Client: My target is a bacterial threonine--tRNA ligase, possibly just one domain of it, with this sequence: MVHRALFGSLERFFGILIEHYAGAFPLWLAPVQARVLPITEKQHEYARKVADELRARDIRVELDDRPESLGSRIKDARNERINYILVAGEREAEAGQIGVRNRREGELGAMSVAQLLEKMQSEVDNKVI

The starting design is a 78-residue minibinder: HRLLTPEEMIREIEEARRDPKSRREFARILREVLRFRAEIRRRGRGAFSEEERYEPYARFYMRLLRVIEDYKERRRRQ

Backbone model:
């Protein structure tokens, strides 16, 4: 095995590979495709339910129920280049919906989890970056 | 086998993007890579020996290759 080939270090190899995507992985390859952010503690159970529903449909999703402000948590998700930021407020929880922000398209408003799933699946199938 | 360049690895990953199993495996490995890099930043590189940094990356690399090889074998049968 010629481990001394043109690339000297696997650490550098992975740095270059990750930088190729500029930290903004396309949805189909993204380690974390969506992050669910309950606005207050009142929506924690609902946000968990949404995350579980997405996960059951093979979406790689995280729940961010930290006590930090919504704005701070949105900023963190944007800095991490998360593809979909999902906000669960009181109105959304009562309506069975979720507020959707897409990294490329911006705010898309509230929609059902089923509508979101259809959009995300179409994006994966059509290989949108 | 010789080591792939980052560009060659990216091409192999992209060629397998239509395969749901390959997509999940690549994403899982990349998540672990990102977690490991974040741990190095959090503790500082001086907290790790060269072997402690190299060995996990060697395992990540080999796992990526295995996903690619498994994909190509499945594709050959179709």

How does it sit?

Consultant: It uses three helices. On the first, P6, M9, I10 and I13 cover the target's F13, L17, H20, W28 and L29. The second lays R23 against the target's W28 and pairs R24 and R31 with its D58 and E62. The third gathers Y57, F60, Y61 and L64 around the target's F14. All structures and outcomes here are computed, and none of these binders has been made or assayed.

Client: What does L65->V do to the binder?

Consultant: It outperforms the start in silico and becomes the working design. Neither side chain at this third-helix position keeps steady contact with the target, so the contacts leave the gain unexplained.

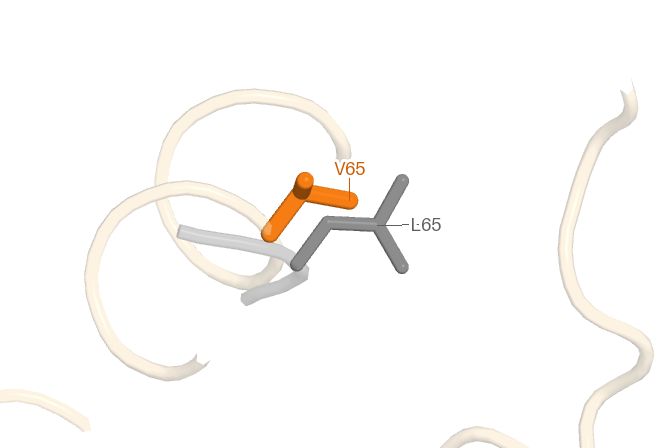
L65->V has no target residue close enough to draw; close-ups show old side chains in gray, new ones in orange and target residues in blue. Only one of the repeated predictions is pictured each time, with dashes for its possible hydrogen bonds; the text follows the consensus of the predictions, so the two can differ.

Client: And F26->S, in the second helix?

Consultant: Predicted binding is far weaker, with no reliable placement on the target. The binder's F26 only grazes the target's L29, so its ring may matter more for supporting the binder's own fold.

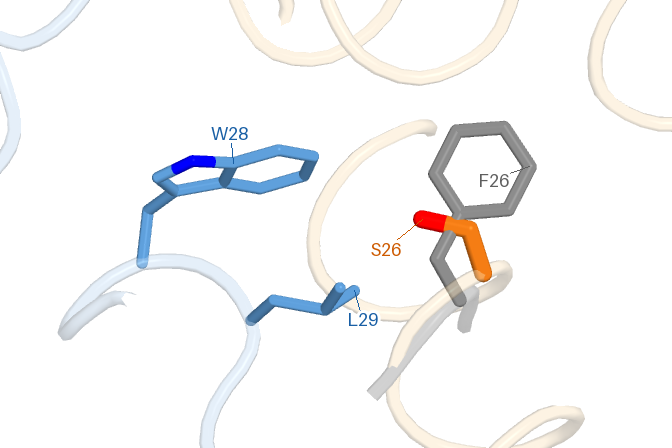
F26->S beside the target's W28 and L29.

Client: How about L3->S, E14->D, R53->Q and E55->L together?

Consultant: That candidate underperforms badly in silico and finds no convincing pose. The binder's E14 hydrogen-bonds to the target's Y21 and rests on its W28, which a shorter aspartate may struggle to reach. The other three make only faint contacts, but any of the four could be responsible.

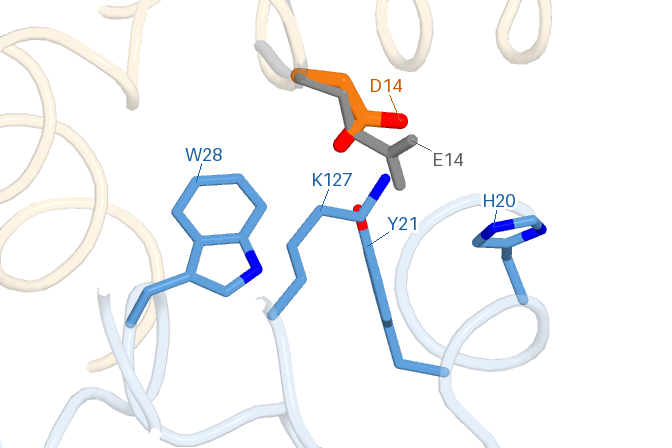
E14->D, overlaid on the earlier pose, with the target's H20, Y21, W28 and K127.

Client: What about R23->E with R45->Y?

Consultant: Predicted binding is much weaker, and the docking is uncertain. In the working design, R23 lies against the target's W28, and the loop residue R45 forms a salt bridge with the target's E11. Arginine suits both aromatic rings and acids, so either loss could hurt.

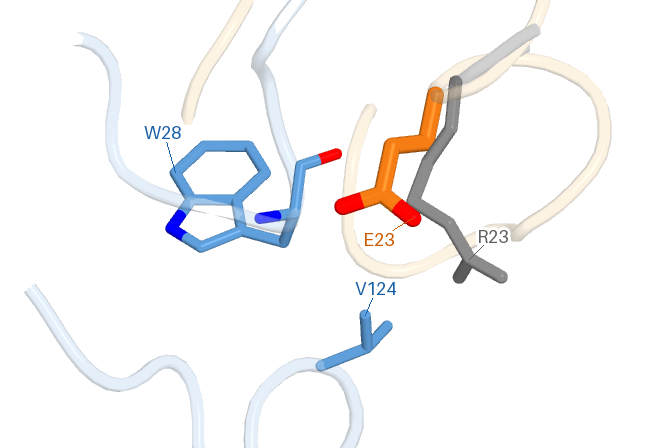
R23->E near the target's W28 and V124.

Client: Suppose the only change is I13->E.

Consultant: It underperforms by a wide margin in silico, without a dependable pose. The binder's I13 nestles against the target's W28 and L29, and a charge is probably costly in that greasy spot.

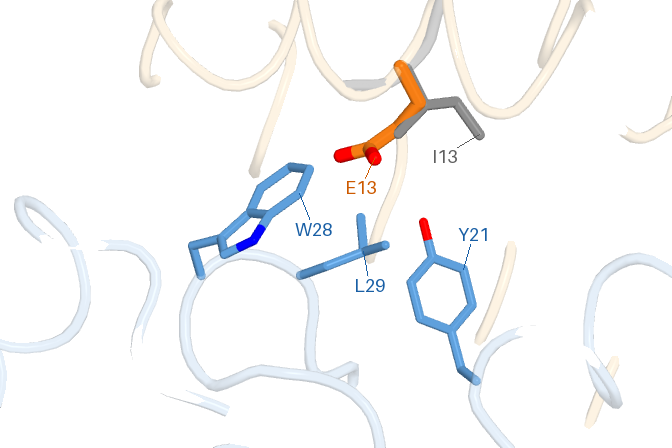
I13->E, overlaid on the earlier pose, with the target's Y21, W28 and L29.

Client: And R23->F alone?

Consultant: Predicted binding is far weaker. The new ring still meets the target's W28 and adds its K127, while the binder's M9 and V33 gain contacts. However, the binder's I13 loses the target's W28 and L29, and E14 also leaves W28. The ring seems to unseat that end of the first helix.

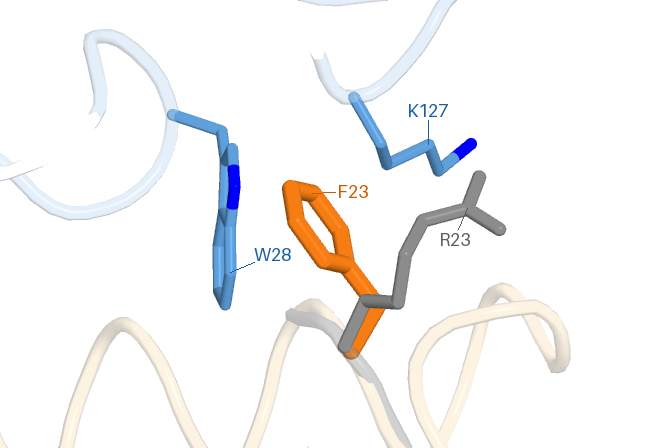
R23->F with the target's W28 and K127, the old binder overlaid on the new pose.

Client: What comes of R31->Q, R45->K, E51->D and E55->D?

Consultant: The set underperforms in silico. The binder's K45 keeps the salt bridge to the target's E11, and D51 gains one to its R4. Neutral Q31 still touches the target's P31 but loses the bridge to E62. That is a plausible cost, though it is not isolated, and the binder's R37 also lets go of the target's I18.

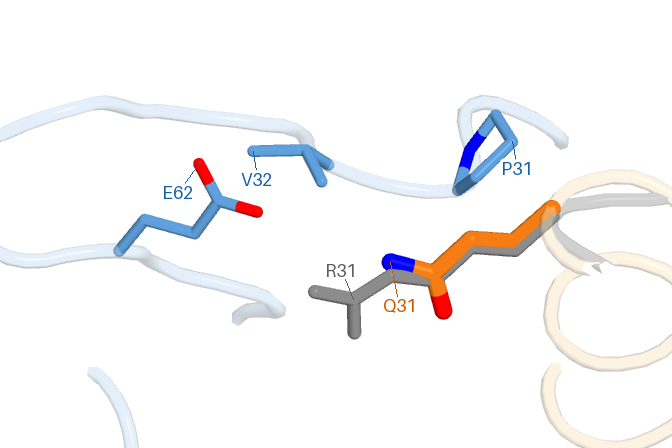
R31->Q beside the target's P31, V32 and E62.

Client: Where does R35->N land?

Consultant: Predicted binding is about the same, so the working design stands. Neither residue at this second-helix position steadily engages the target.

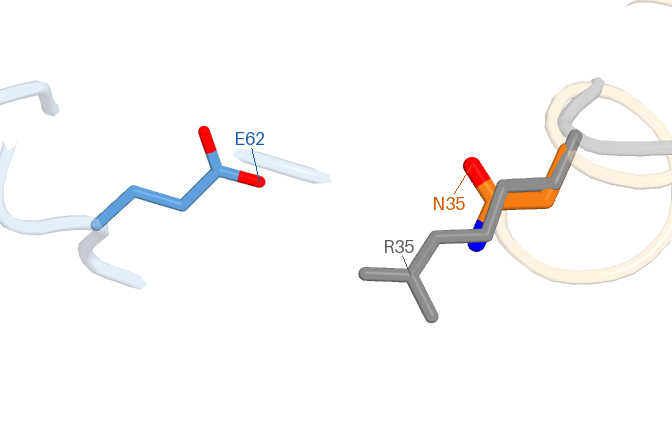
R35->N with the target's E62.

Client: And R23->N paired with Y54->L?

Consultant: This candidate underperforms heavily in silico and cannot be placed with confidence. It replaces both the arginine on the target's W28 and a third-helix ring touching the target's V2 and F7. Given the other results at binder position 23, I suspect the arginine, though Y54 may matter too.

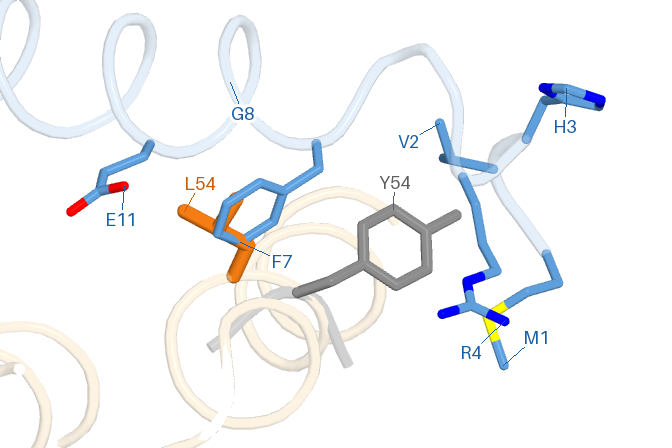
Y54->L, overlaid on the earlier pose, near the target's V2, R4, F7 and E11.

Client: What happens with P20->R and Y57->F?

Consultant: Predicted binding is stronger, and both changes enter the working design. The binder's P20 has no steady contact, whereas R20 just reaches the target's acidic D58. F57 keeps the tyrosine's contacts with the target's E11 and F14 and adds L10, perhaps fitting that hydrophobic surface better without the hydroxyl. The binder's M9 also gains the target's L17, and R53 bridges to E11. The credit cannot be divided.

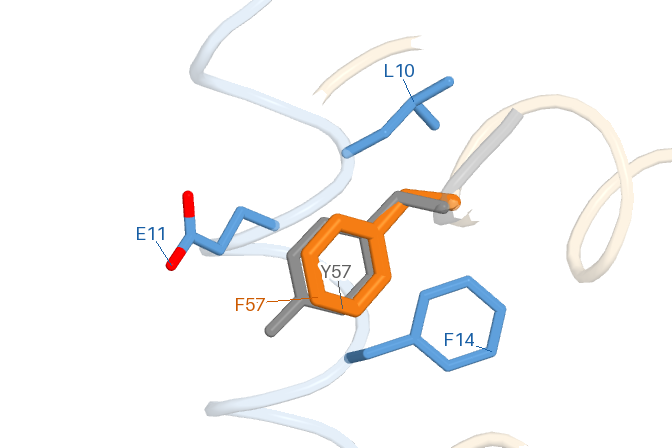
Y57->F among the target's L10, E11 and F14.

Client: How do E14->A, R24->N, V33->A and I40->P fare?

Consultant: They underperform severely in silico, leaving the pose unresolved. The alanines trim the binder side chains that meet the target's Y21, W28 and F14. R24 and I40 only brush the target's D58 and E11, but proline could disrupt the second helix. No single cause stands out.

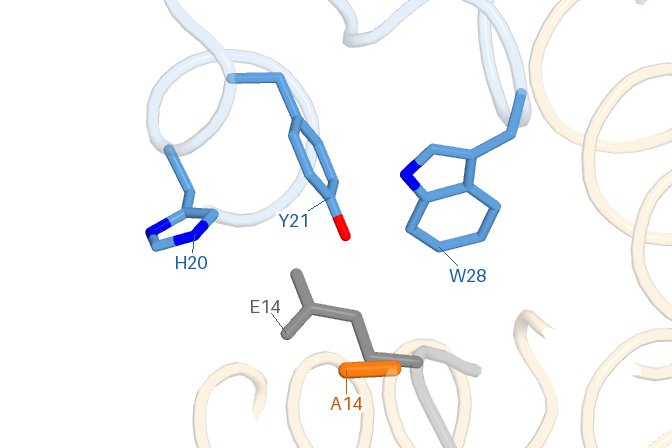
E14->A beside the target's H20, Y21 and W28.

Client: What about I10->S with I13->Y?

Consultant: Predicted binding is much weaker, and no trustworthy pose emerges. The binder's I10 covers the target's L17 and H20, and I13 covers its W28 and L29. Serine may be too small and polar for the first site, and tyrosine too bulky for the second.

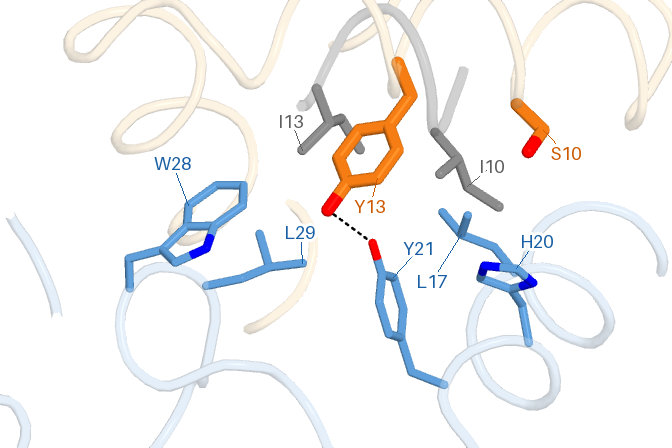
I10->S and I13->Y with the target's L17, H20, Y21, W28 and L29.

Client: And R18->F with A27->V?

Consultant: In silico, the pair underperforms by a long way. Binder loop position 18 stays clear of the target. V27 adds the target's A30 and P31 to alanine's contact with R60, yet the binder's E14 loses the target's W28. The extra bulk may be shifting the binder out of place.

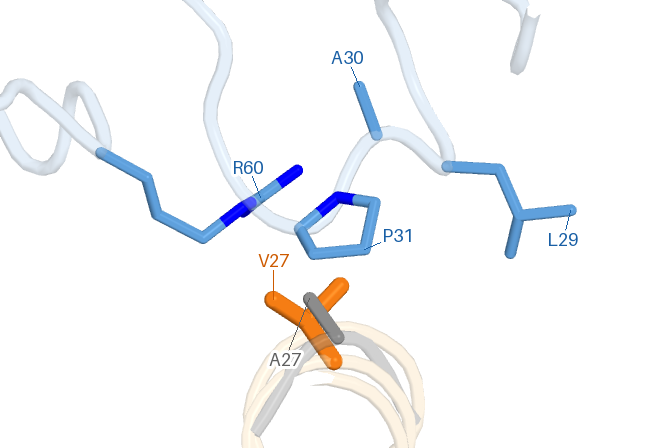
A27->V against the target's L29, A30, P31 and R60.

Client: What does A27->I do alone?

Consultant: Predicted binding is far weaker, with no credible docking. This isolates the position and suggests that the space beside the target's R60 suits alanine better than a larger, branched side chain.

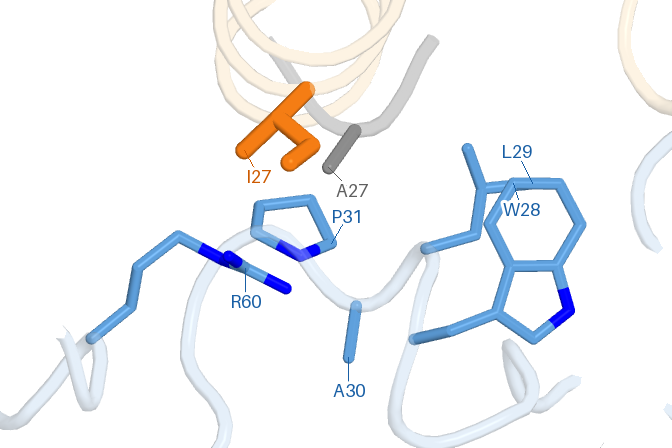
A27->I near the target's W28, L29, A30, P31 and R60.

Client: How about I13->M and F60->R?

Consultant: This candidate outperforms the working design in silico and replaces it. The binder's M13 trades isoleucine's firm contact with the target's W28 and L29 for light touches on those two, L17 and Y21. Unlike glutamate or tyrosine, methionine is both nonpolar and flexible, which may suit the site. The binder's new R60 still meets the target's F14, as the ring did. L34 gains the target's F25, while E14 loses its hydrogen bond to the target's Y21. Either change could supply the gain.

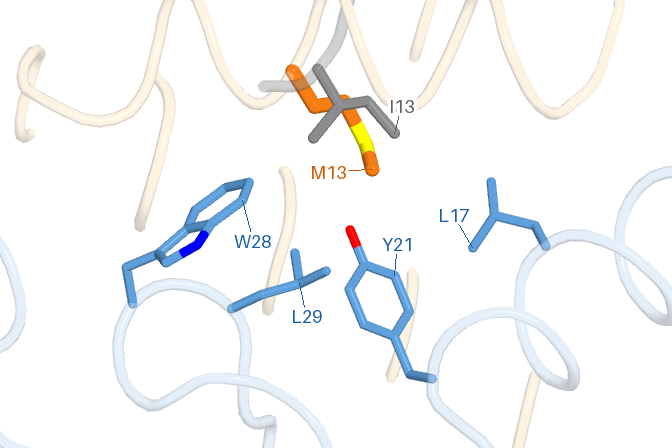
I13->M among the target's L17, Y21, W28 and L29.

Client: And H1->Q with R75->A?

Consultant: Predicted binding is essentially unchanged, and neither is kept. Both sit near the binder's ends, without steady target contact before or after.

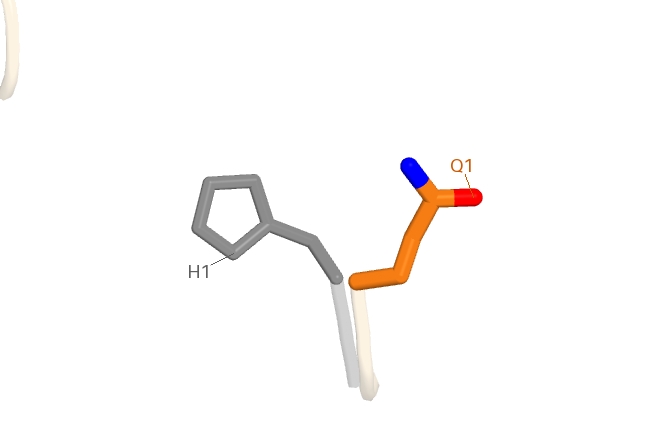
H1->Q, with no target residue close enough to draw.

Client: What follows from E14->L, F26->N, V33->G and E51->D?

Consultant: The candidate underperforms sharply in silico and has no reliable pose. The binder's E14 rests on the target's W28, and E51 pairs with its R4. The likelier culprits are losing F26, already costly alone, and putting a helix-weakening glycine where V33 meets the target's F14. Leucine itself cannot be judged here.

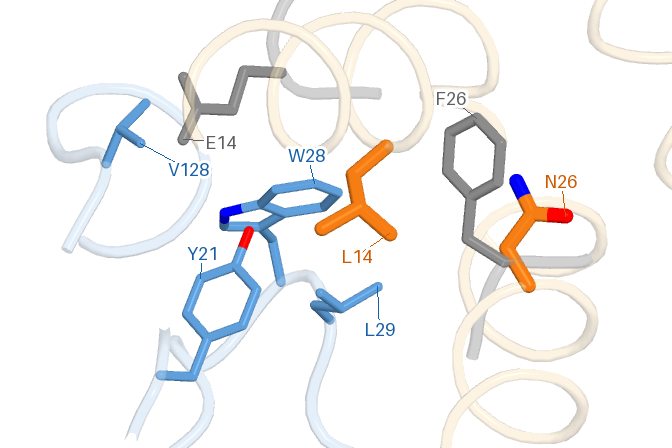
E14->L and F26->N, overlaid on the earlier pose, with the target's Y21, W28, L29 and V128.

Client: And L3->M, E14->I, V67->A and Y71->A?

Consultant: Predicted binding is stronger, and all four are kept. The binder's M3 retains the target's L10 and exchanges its L6 for V2. I14 keeps the target's W28 and adds V128, plausibly a better match for those nonpolar neighbors than glutamate. Binder positions 67 and 71 have no steady target contact either way. No one change can claim the gain.

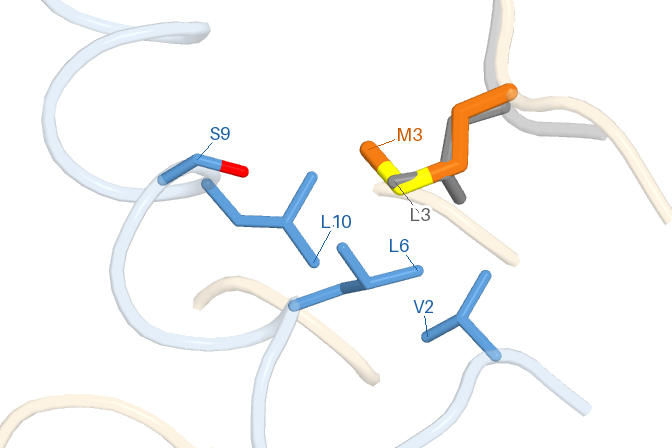
L3->M beside the target's V2, L6, S9 and L10.

Client: Which design is best overall?

Consultant: That one, which far outperforms the start in silico and has a confidently predicted interface. It carries L3->M, I13->M, E14->I, P20->R, Y57->F, F60->R, L65->V, V67->A and Y71->A: HRMLTPEEMIREMIEARRDRKSRREFARILREVLRFRAEIRRRGRGAFSEEERYEPFARRYMRLVRAIEDAKERRRRQ

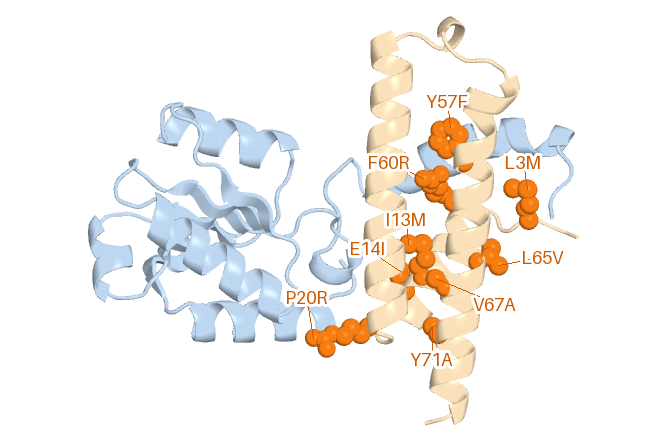
The final complex, with the target pale blue, the binder pale orange and side chains that differ from the start as orange spheres.

Client: So what does this target want from a binder?

Consultant: The predictions favor broad hydrophobic coverage with well-placed charges around it. The binder's P6, M9 and I10 cover the target's F13, L17 and H20. Its V33, F57, Y61 and L64 surround the target's F14, where binder position 60 accommodates arginine, and its L30 and L34 cover the target's I18 and F25. Near the target's W28 and L29, the best design has methionine at binder position 13, isoleucine at 14 and arginine at 23.

For charge, it pairs the binder's R20 and R24 with the target's D58, R31 with E62, R45 and R53 with E11, and E51 with R4, though no bridge is assessed in isolation.

The clearest things to avoid are an acid at binder position 13, phenylalanine in place of R23, serine in place of F26, and branched bulk in place of A27. Extra contacts alone are no guide, since the predictions can turn against a change that adds some while disturbing the fit around the target's W28.